# A nanobody against a Bacillota phosphoesterase

The binder covers a patch of a Bacillota phosphoesterase formed by two helical stretches and the loops that follow them. Acidic side chains surround a small nonpolar area.

Target sequence: MKILVVSDTHRYQGNFYELLETLDDIDYVIHCGDVEGCEDEMESVCNVPFVAVAGNNDWCSFLPRERVLELCGHRIFVTHGHMYNVSSGLWRIIDEAKDRECDIALFGHTHRPTYSTDGKLQIMNPGSISLPRQSSGKPTYGILELKEDGNAVCELHEME

Starting nanobody (VHH): QVQLQESGGGLVQAGGSLRLSCAASERTSRLMVMGWFRQGPGKEREFAAAILLYNGRTYYADSVKGRFTISRDNDKNTVYLQMNSLKPDDTAVYYCAAATKLGRRLRYEASKYEYWGQGTQVTVSS

Modelled complex:
């Protein structure tokens, strides 16, 4: 199973649409928040499951603030991260993911792609597909591949 | 519900040109792709051309590439198929189609298009 992981689109969905038109074999889409009212539009164009969480800018959204997904034998914690102060460190999100017995944690908020591990736990922030803040300035996304042997592979990518 | 209306079909000599039009009459769904499929005598319906409505990018079947051009008007409610250097093998009923889904392979698959026109006959004489 190959999962497209995006975050922080902030009403600028053009690059997300480009990913859907250029990437092969995407089975699932996870959006880590700050959709700003465009979640129905983004879901409507996907021919695969699309799930999202609410970010700090999703004030009046009906989206949940966080999710635990069970896919291919993995428990995946999805949060925007603002409630766990992810700009200052990852220990709170790590503790929460472990308390929920997750082996993968996905977050956003910082607009900066990040990958880290703690034991078997993998932690990934795809950065922003729309408003990147890392030095390259390129839109970013993540790919999470859940393999048949039970392994999960996280990859960070820049568009172009 | 989206309704699609084709026009511009007819009879033309080999080597000639024809321009098809397809207007979307109503828009309660956000259309993302519009395209043309064709069905020749005794053949399966096949992909001819598509245009992505969010960025204007175009795609063609190999059999028509370089001869056919898909385009749209400024408000994205009408698409055109300019057909040049027509051959007898281009004789078919041409169908306009529209979809709300994006995907690299989906634009080529008739089953992924949600809305269809009635079709317009194109006949190319030798």

Numbering is sequential along each chain, not by an antibody scheme. On the target, one helix presents Y17, E18, L20 and E21, followed by D24 in a loop; the other presents S44 and V45, followed by C46 and N47. The binder's CDR2 lies against the first helix, while CDR3 spans both.

Every structure and outcome here is computed, not measured in an assay. Each candidate is compared with the baseline, the best design so far. Changes always refer to binder residues.

## 1. K101Y/R104A/R107Y

In CDR3, K101 hydrogen-bonds to the backbone of target S44 and C46 and rests against V45. R104 pairs its backbone with target L20 and forms a salt bridge with D24, while R107 forms one with E21.

Model output for K101Y/R104A/R107Y: greatly impaired binding. No reliable pose emerges, so new contacts cannot be read. Removing so much positive charge opposite an acidic surface is a plausible cause. The starting design remains the baseline.

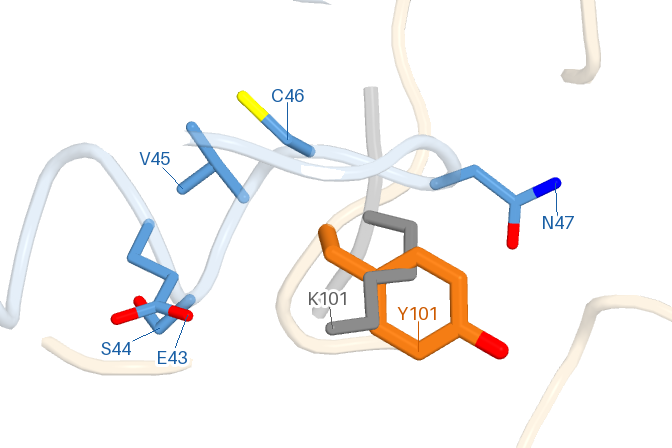
K101Y laid onto the earlier design's pose beside target residues E43 to N47, with the old side chain gray, the new one orange and the target blue. Here and below, any dashes link polar atoms that lie close in one sampled model; the description keeps to bonds found in a majority of the models.

## 2. L52F/T100N

L52 in CDR2 lies against target E21, and T100 in CDR3 grazes S44 and V45.

Predicted affinity following L52F/T100N turns out much lower, and both changes are dropped. The model cannot place this binder with confidence. Phenylalanine may crowd E21, or asparagine may disturb CDR3, but the two cannot be separated.

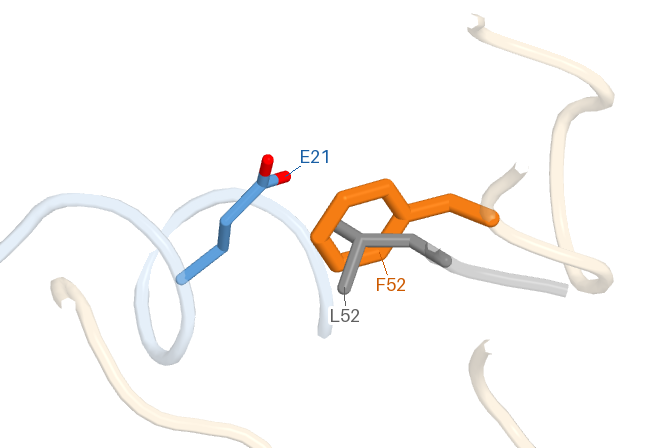
L52F with target E21.

## 3. A99R

A99, near the start of CDR3, makes no lasting contact with the target.

Once A99R is in the sequence, affinity is expected to be higher. R99 forms a salt bridge with target E21, which probably explains the gain: arginine offers reach and charge that alanine lacks. Binder R104 also gains a backbone hydrogen bond with E21 and contact with T22, while R30 and K101 lose contacts with target E41 and C46, respectively. A99R enters the baseline.

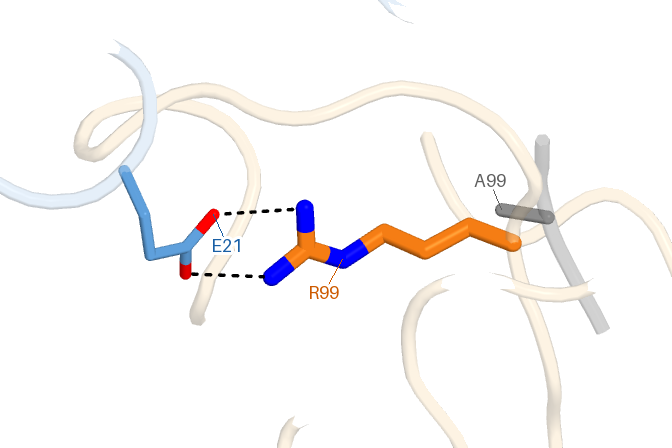
A99R with target E21.

## 4. R57I/G103N

R57 in CDR2 forms a salt bridge with target E18. G103 in CDR3 hydrogen-bonds to E21 through its backbone.

When R57I/G103N is introduced into the baseline, predicted binding declines sharply. N103 keeps the backbone bond, but I57 loses touch with the target, and binder Y54 and N55 lose their hydrogen bonds to E18. Leaving that carboxylate without its partners is a likely cost, though asparagine could also strain the loop. Neither change is kept.

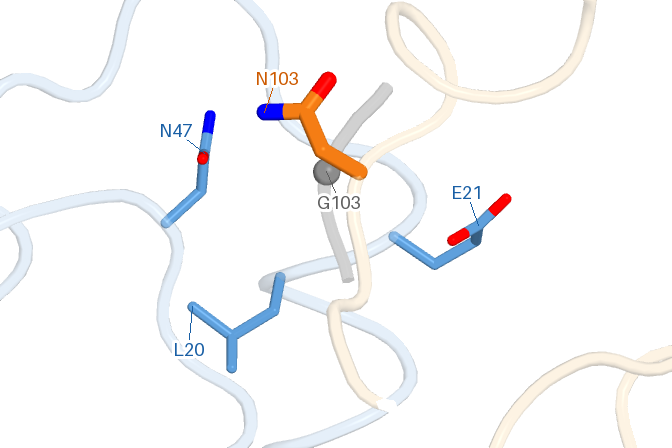
G103N with target L20, E21 and N47.

## 5. Y54W/N55S

In CDR2, Y54 sits against target Y17 and E18, and both Y54 and N55 hydrogen-bond to E18.

Model output for Y54W/N55S: improved binding. W54 lies against Y17 and E21 and hydrogen-bonds to the backbone of target G14, while S55 only brushes E18. Binder K101 regains its bond to C46. The broad indole, with its NH donor, plausibly fits the helix better, although its effect is not isolated from the serine's. Both changes join the baseline.

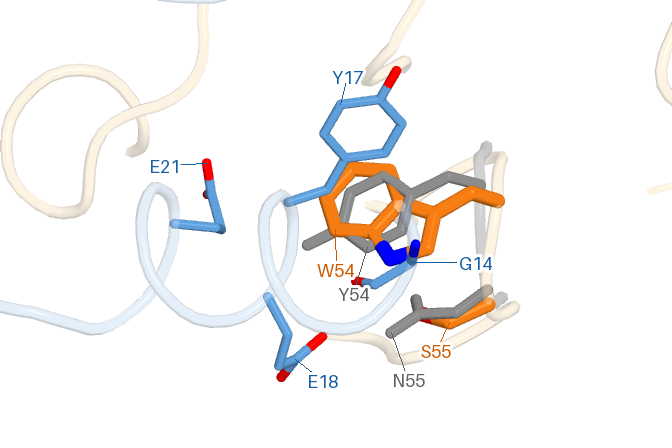
Y54W/N55S with target G14, Y17, E18 and E21.

## 6. L52F/R57K/G103H

Binder L52 contacts target E21, R57 lies along E18 in a salt bridge, and the G103 backbone bonds to E21.

Modelled affinity following L52F/R57K/G103H turns out far lower, so the baseline stands. F52 still meets E21, K57 keeps the salt bridge, and H103 keeps the backbone bond while reaching target N47. Binder R104 switches its backbone pairing from E21 to L20. Added bulk may be displacing CDR3, but the largely preserved contacts do not explain so big a loss.

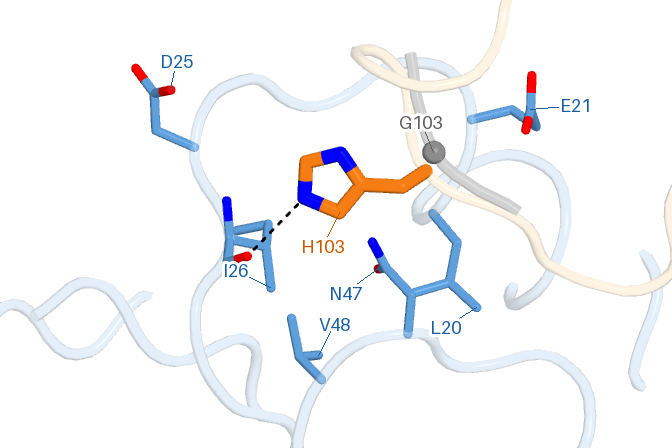
G103H with target L20, E21, D25, I26, N47 and V48.

## 7. L52R/R107N

L52 rests against target E21, and binder R107 holds the same residue by a salt bridge and a hydrogen bond to its backbone.

Once L52R/R107N is in the sequence, predicted affinity is much lower. R52 gains a salt bridge with E21, but N107 disengages and binder R99 loses its own bridge. Where the arginines sit around this glutamate seems to matter more than simply supplying positive charge. The pair is set aside.

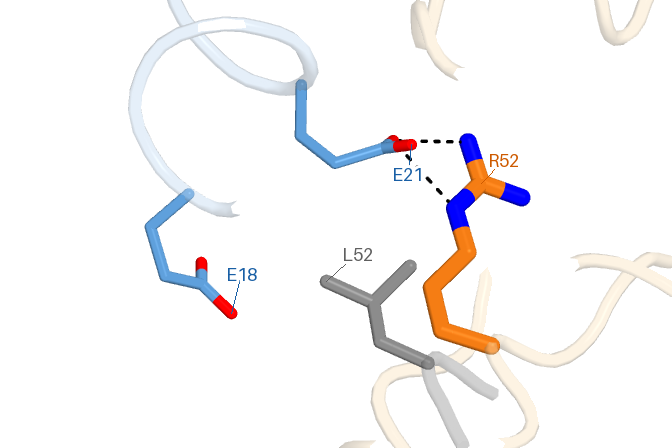
L52R with target E18 and E21.

## 8. R99Y/L102M

R99 pairs with target E21. L102, also in CDR3, nestles among target Y17, L20 and V45 and shares a backbone hydrogen bond with V45.

When R99Y/L102M is introduced, modelled binding falls steeply, and no dependable pose is found. Tyrosine cannot replace the salt bridge, and flexible methionine may fill the nonpolar patch less well than branched leucine. Either could be responsible, and neither is carried forward.

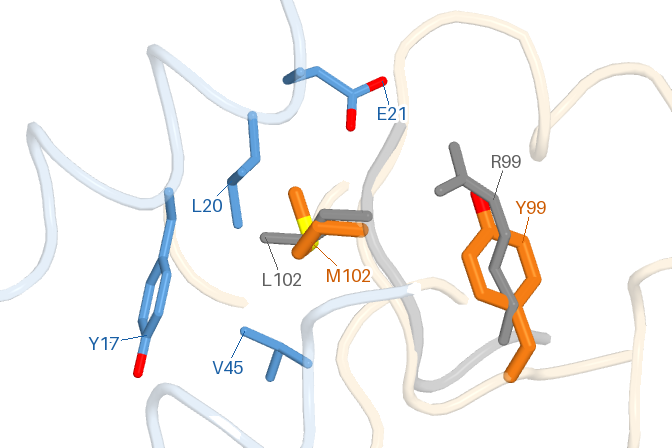
R99Y/L102M with target Y17, L20, E21 and V45.

## 9. Y59N/R99S

Y59 in CDR2 makes only glancing contact with target E18 and T22, while R99 supplies its salt bridge to E21.

Model output for Y59N/R99S: severely impaired binding, leaving the baseline as it is. Neither new residue engages the target, and binder W54 and R104 also lose contacts with E21. Given the gain from A99R alone, the missing arginine is the likelier cause, though Y59N may contribute.

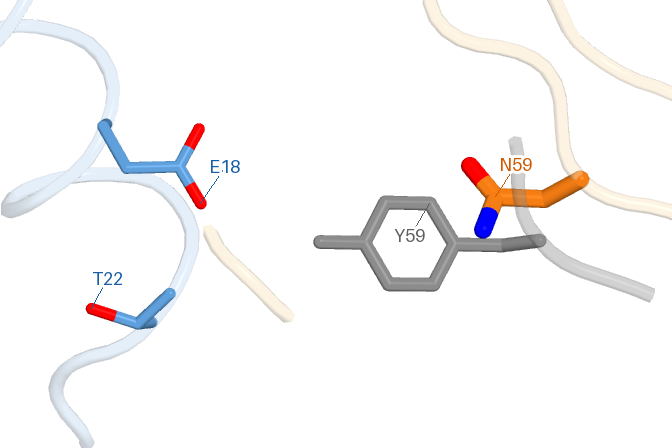
Y59N with target E18 and T22.

## 10. R107I

R107 binds both the carboxylate and the backbone of target E21.

Predicted affinity following R107I turns out far lower. Isoleucine, which can make neither bond, only skims E21. Binder R104 stops resting against target D24, and L106 pulls away from N47. This single change suggests that R107 both grips E21 and steadies the neighboring loop, consistent with the losses in candidates 1 and 7. R107 stays.

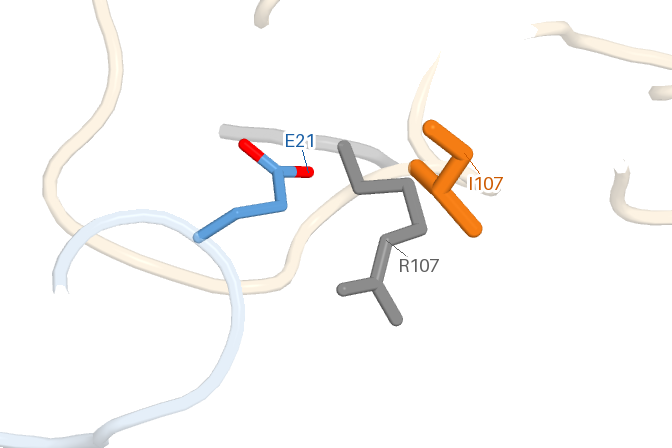
R107I with target E21.

## 11. R30D

R30 in CDR1 reached target E41 in the starting design but has no persistent contact in this baseline.

Once R30D is in the sequence, expected affinity is essentially unchanged. D30 also stays clear of the target, which probably explains why a charge reversal is tolerated near an acidic surface. The baseline keeps R30.

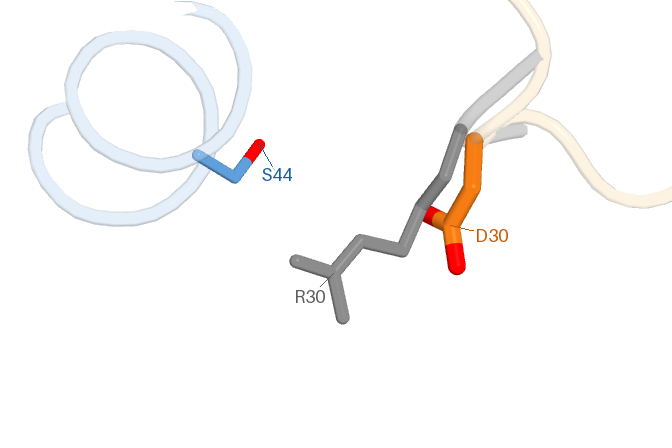
R30D with target S44.

## 12. R104A

R104 pairs its backbone with target E21, lies against T22 and D24, and forms a salt bridge with D24.

When R104A is introduced, predicted binding holds steady. A104 loses D24 but keeps the backbone bond and the T22 contact. The D24 bridge thus appears dispensable, perhaps because water competes for it at the rim. This also points toward K101Y or R107Y in candidate 1, although that baseline differed. R104 is retained.

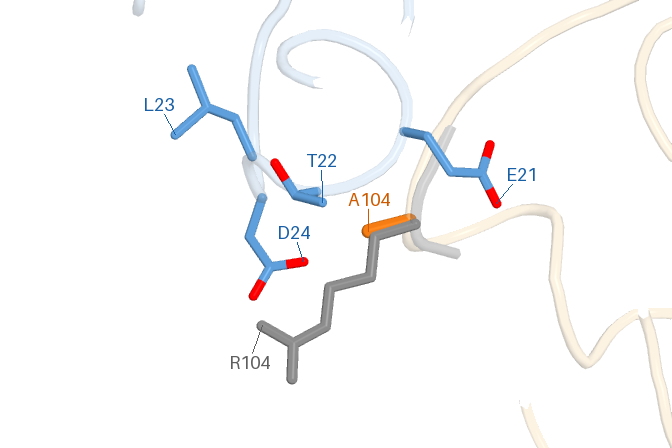
R104A with target E21, T22, L23 and D24.

## 13. S29P/Y59L/A110P

S29 in CDR1 and A110 in CDR3 have no regular target contact, and Y59 grazes target E18 and T22.

Model output for S29P/Y59L/A110P: improved binding. Neither proline engages the target, and L59 just reaches E21. Binder W54 gains close contact with target G14 and E18, and R107 with E21, while L106 loosens from N47. The prolines may stiffen the loops, or leucine may let its neighbors settle, but no single change can be credited. All three enter the baseline.

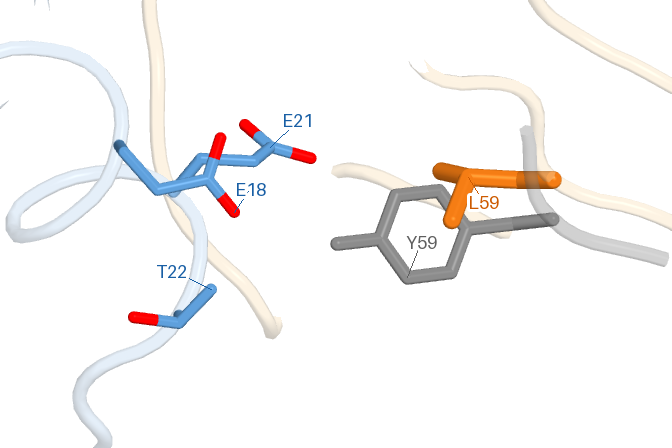
Y59L with target E18, E21 and T22.

## 14. R30P/S55M/L106I

Each of these residues makes only light contact: R30 with target Y17, S55 with E18, and L106 with N47.

Modelled affinity following R30P/S55M/L106I turns out lower, and the changes are dropped. P30 is out of contact and I106 still brushes N47. M55 presses against E18, while binder W54 loses its contact there. Methionine may be crowding out the tryptophan, though it is not tested alone.

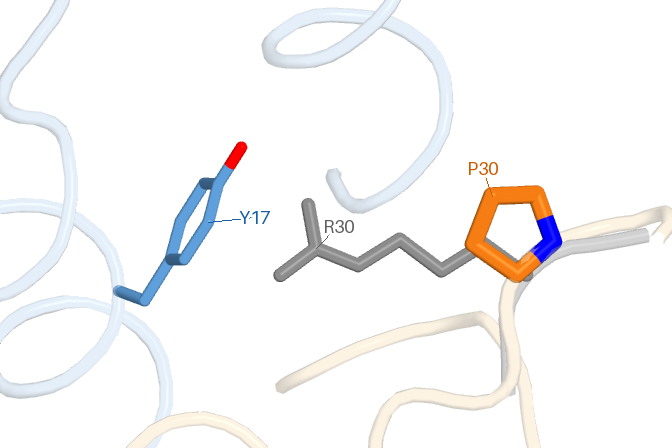
R30P with target Y17.

## 15. L59V/L106F

Binder L59 skims target E21, and L106 skims N47.

Once L59V/L106F is in the sequence, predicted affinity is about the same. V59 withdraws from the target and F106 settles against N47. Binder R107 loses its backbone bond and close packing with E21 but keeps the salt bridge. Gains and losses may cancel, or these edge positions may matter little. The baseline is unchanged.

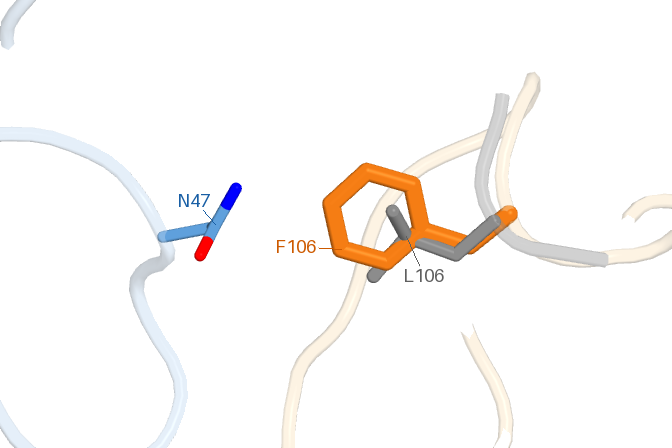
L106F with target N47.

## 16. R30P/G103A

R30 lightly contacts target Y17, and the G103 backbone hydrogen-bonds to E21.

When R30P/G103A is introduced, modelled binding stays about level, so neither change is adopted. P30 is away from the target and A103 preserves the bond. Position 103 apparently has room for a methyl group, whereas asparagine and histidine appear only in much poorer combinations. The tolerance of R30P also suggests that S55M or L106I caused the loss in candidate 14.

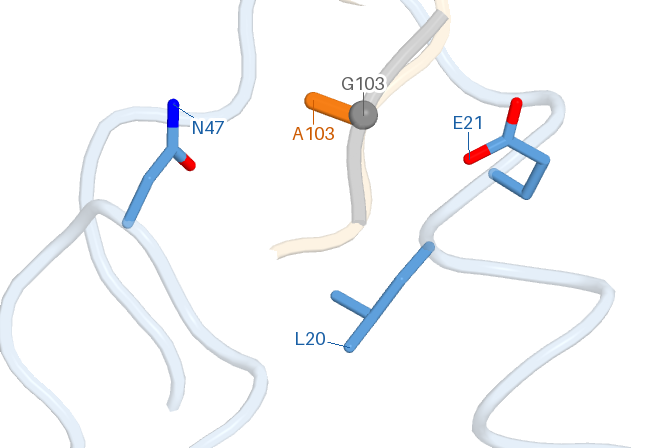
G103A with target L20, E21 and N47.

## The resulting design

The best design is candidate 13, carrying S29P/Y54W/N55S/Y59L/A99R/A110P. Its interface is modelled with confidence, and its predicted binding is far better than the starting design's.

Final sequence: QVQLQESGGGLVQAGGSLRLSCAASERTPRLMVMGWFRQGPGKEREFAAAILLWSGRTLYADSVKGRFTISRDNDKNTVYLQMNSLKPDDTAVYYCAARTKLGRRLRYEPSKYEYWGQGTQVTVSS

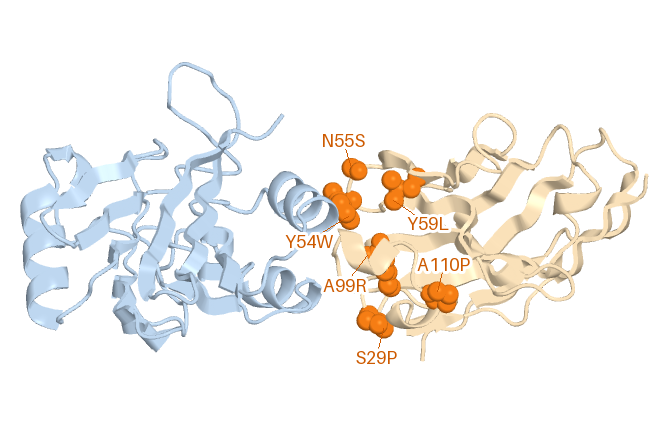
The whole final complex, with the target pale blue, the binder pale orange and the side chains that differ from the start as orange spheres.

## What this target wants

The predictions favor a binder organized around target E21. Arginines at binder positions 99 and 107 pair with its charge and have the clearest support from single changes. L52 lies against it, and the backbones of 103 and 104 hydrogen-bond to it, with glycine or alanine suiting 103.

On the target's nonpolar patch of Y17, L20 and V45, the favored design places L102, supported by M32, while K101 bonds to the backbone of S44 and C46. In CDR2, it uses a broad aromatic, W54, beside a small S55, and R57 to pair with target E18. These preferences rest on modelled contacts and combined changes, so they are less certain, as is the value of P29, L59 and P110. Binder position 30 and the side chain at 104 appear permissive.

The predictions argue most strongly against giving up R99 or R107, and moving the arginine from 107 to 52 does not compensate. More tentatively, they disfavor larger side chains at 52, 55 and 103, and replacing R57, K101 or L102.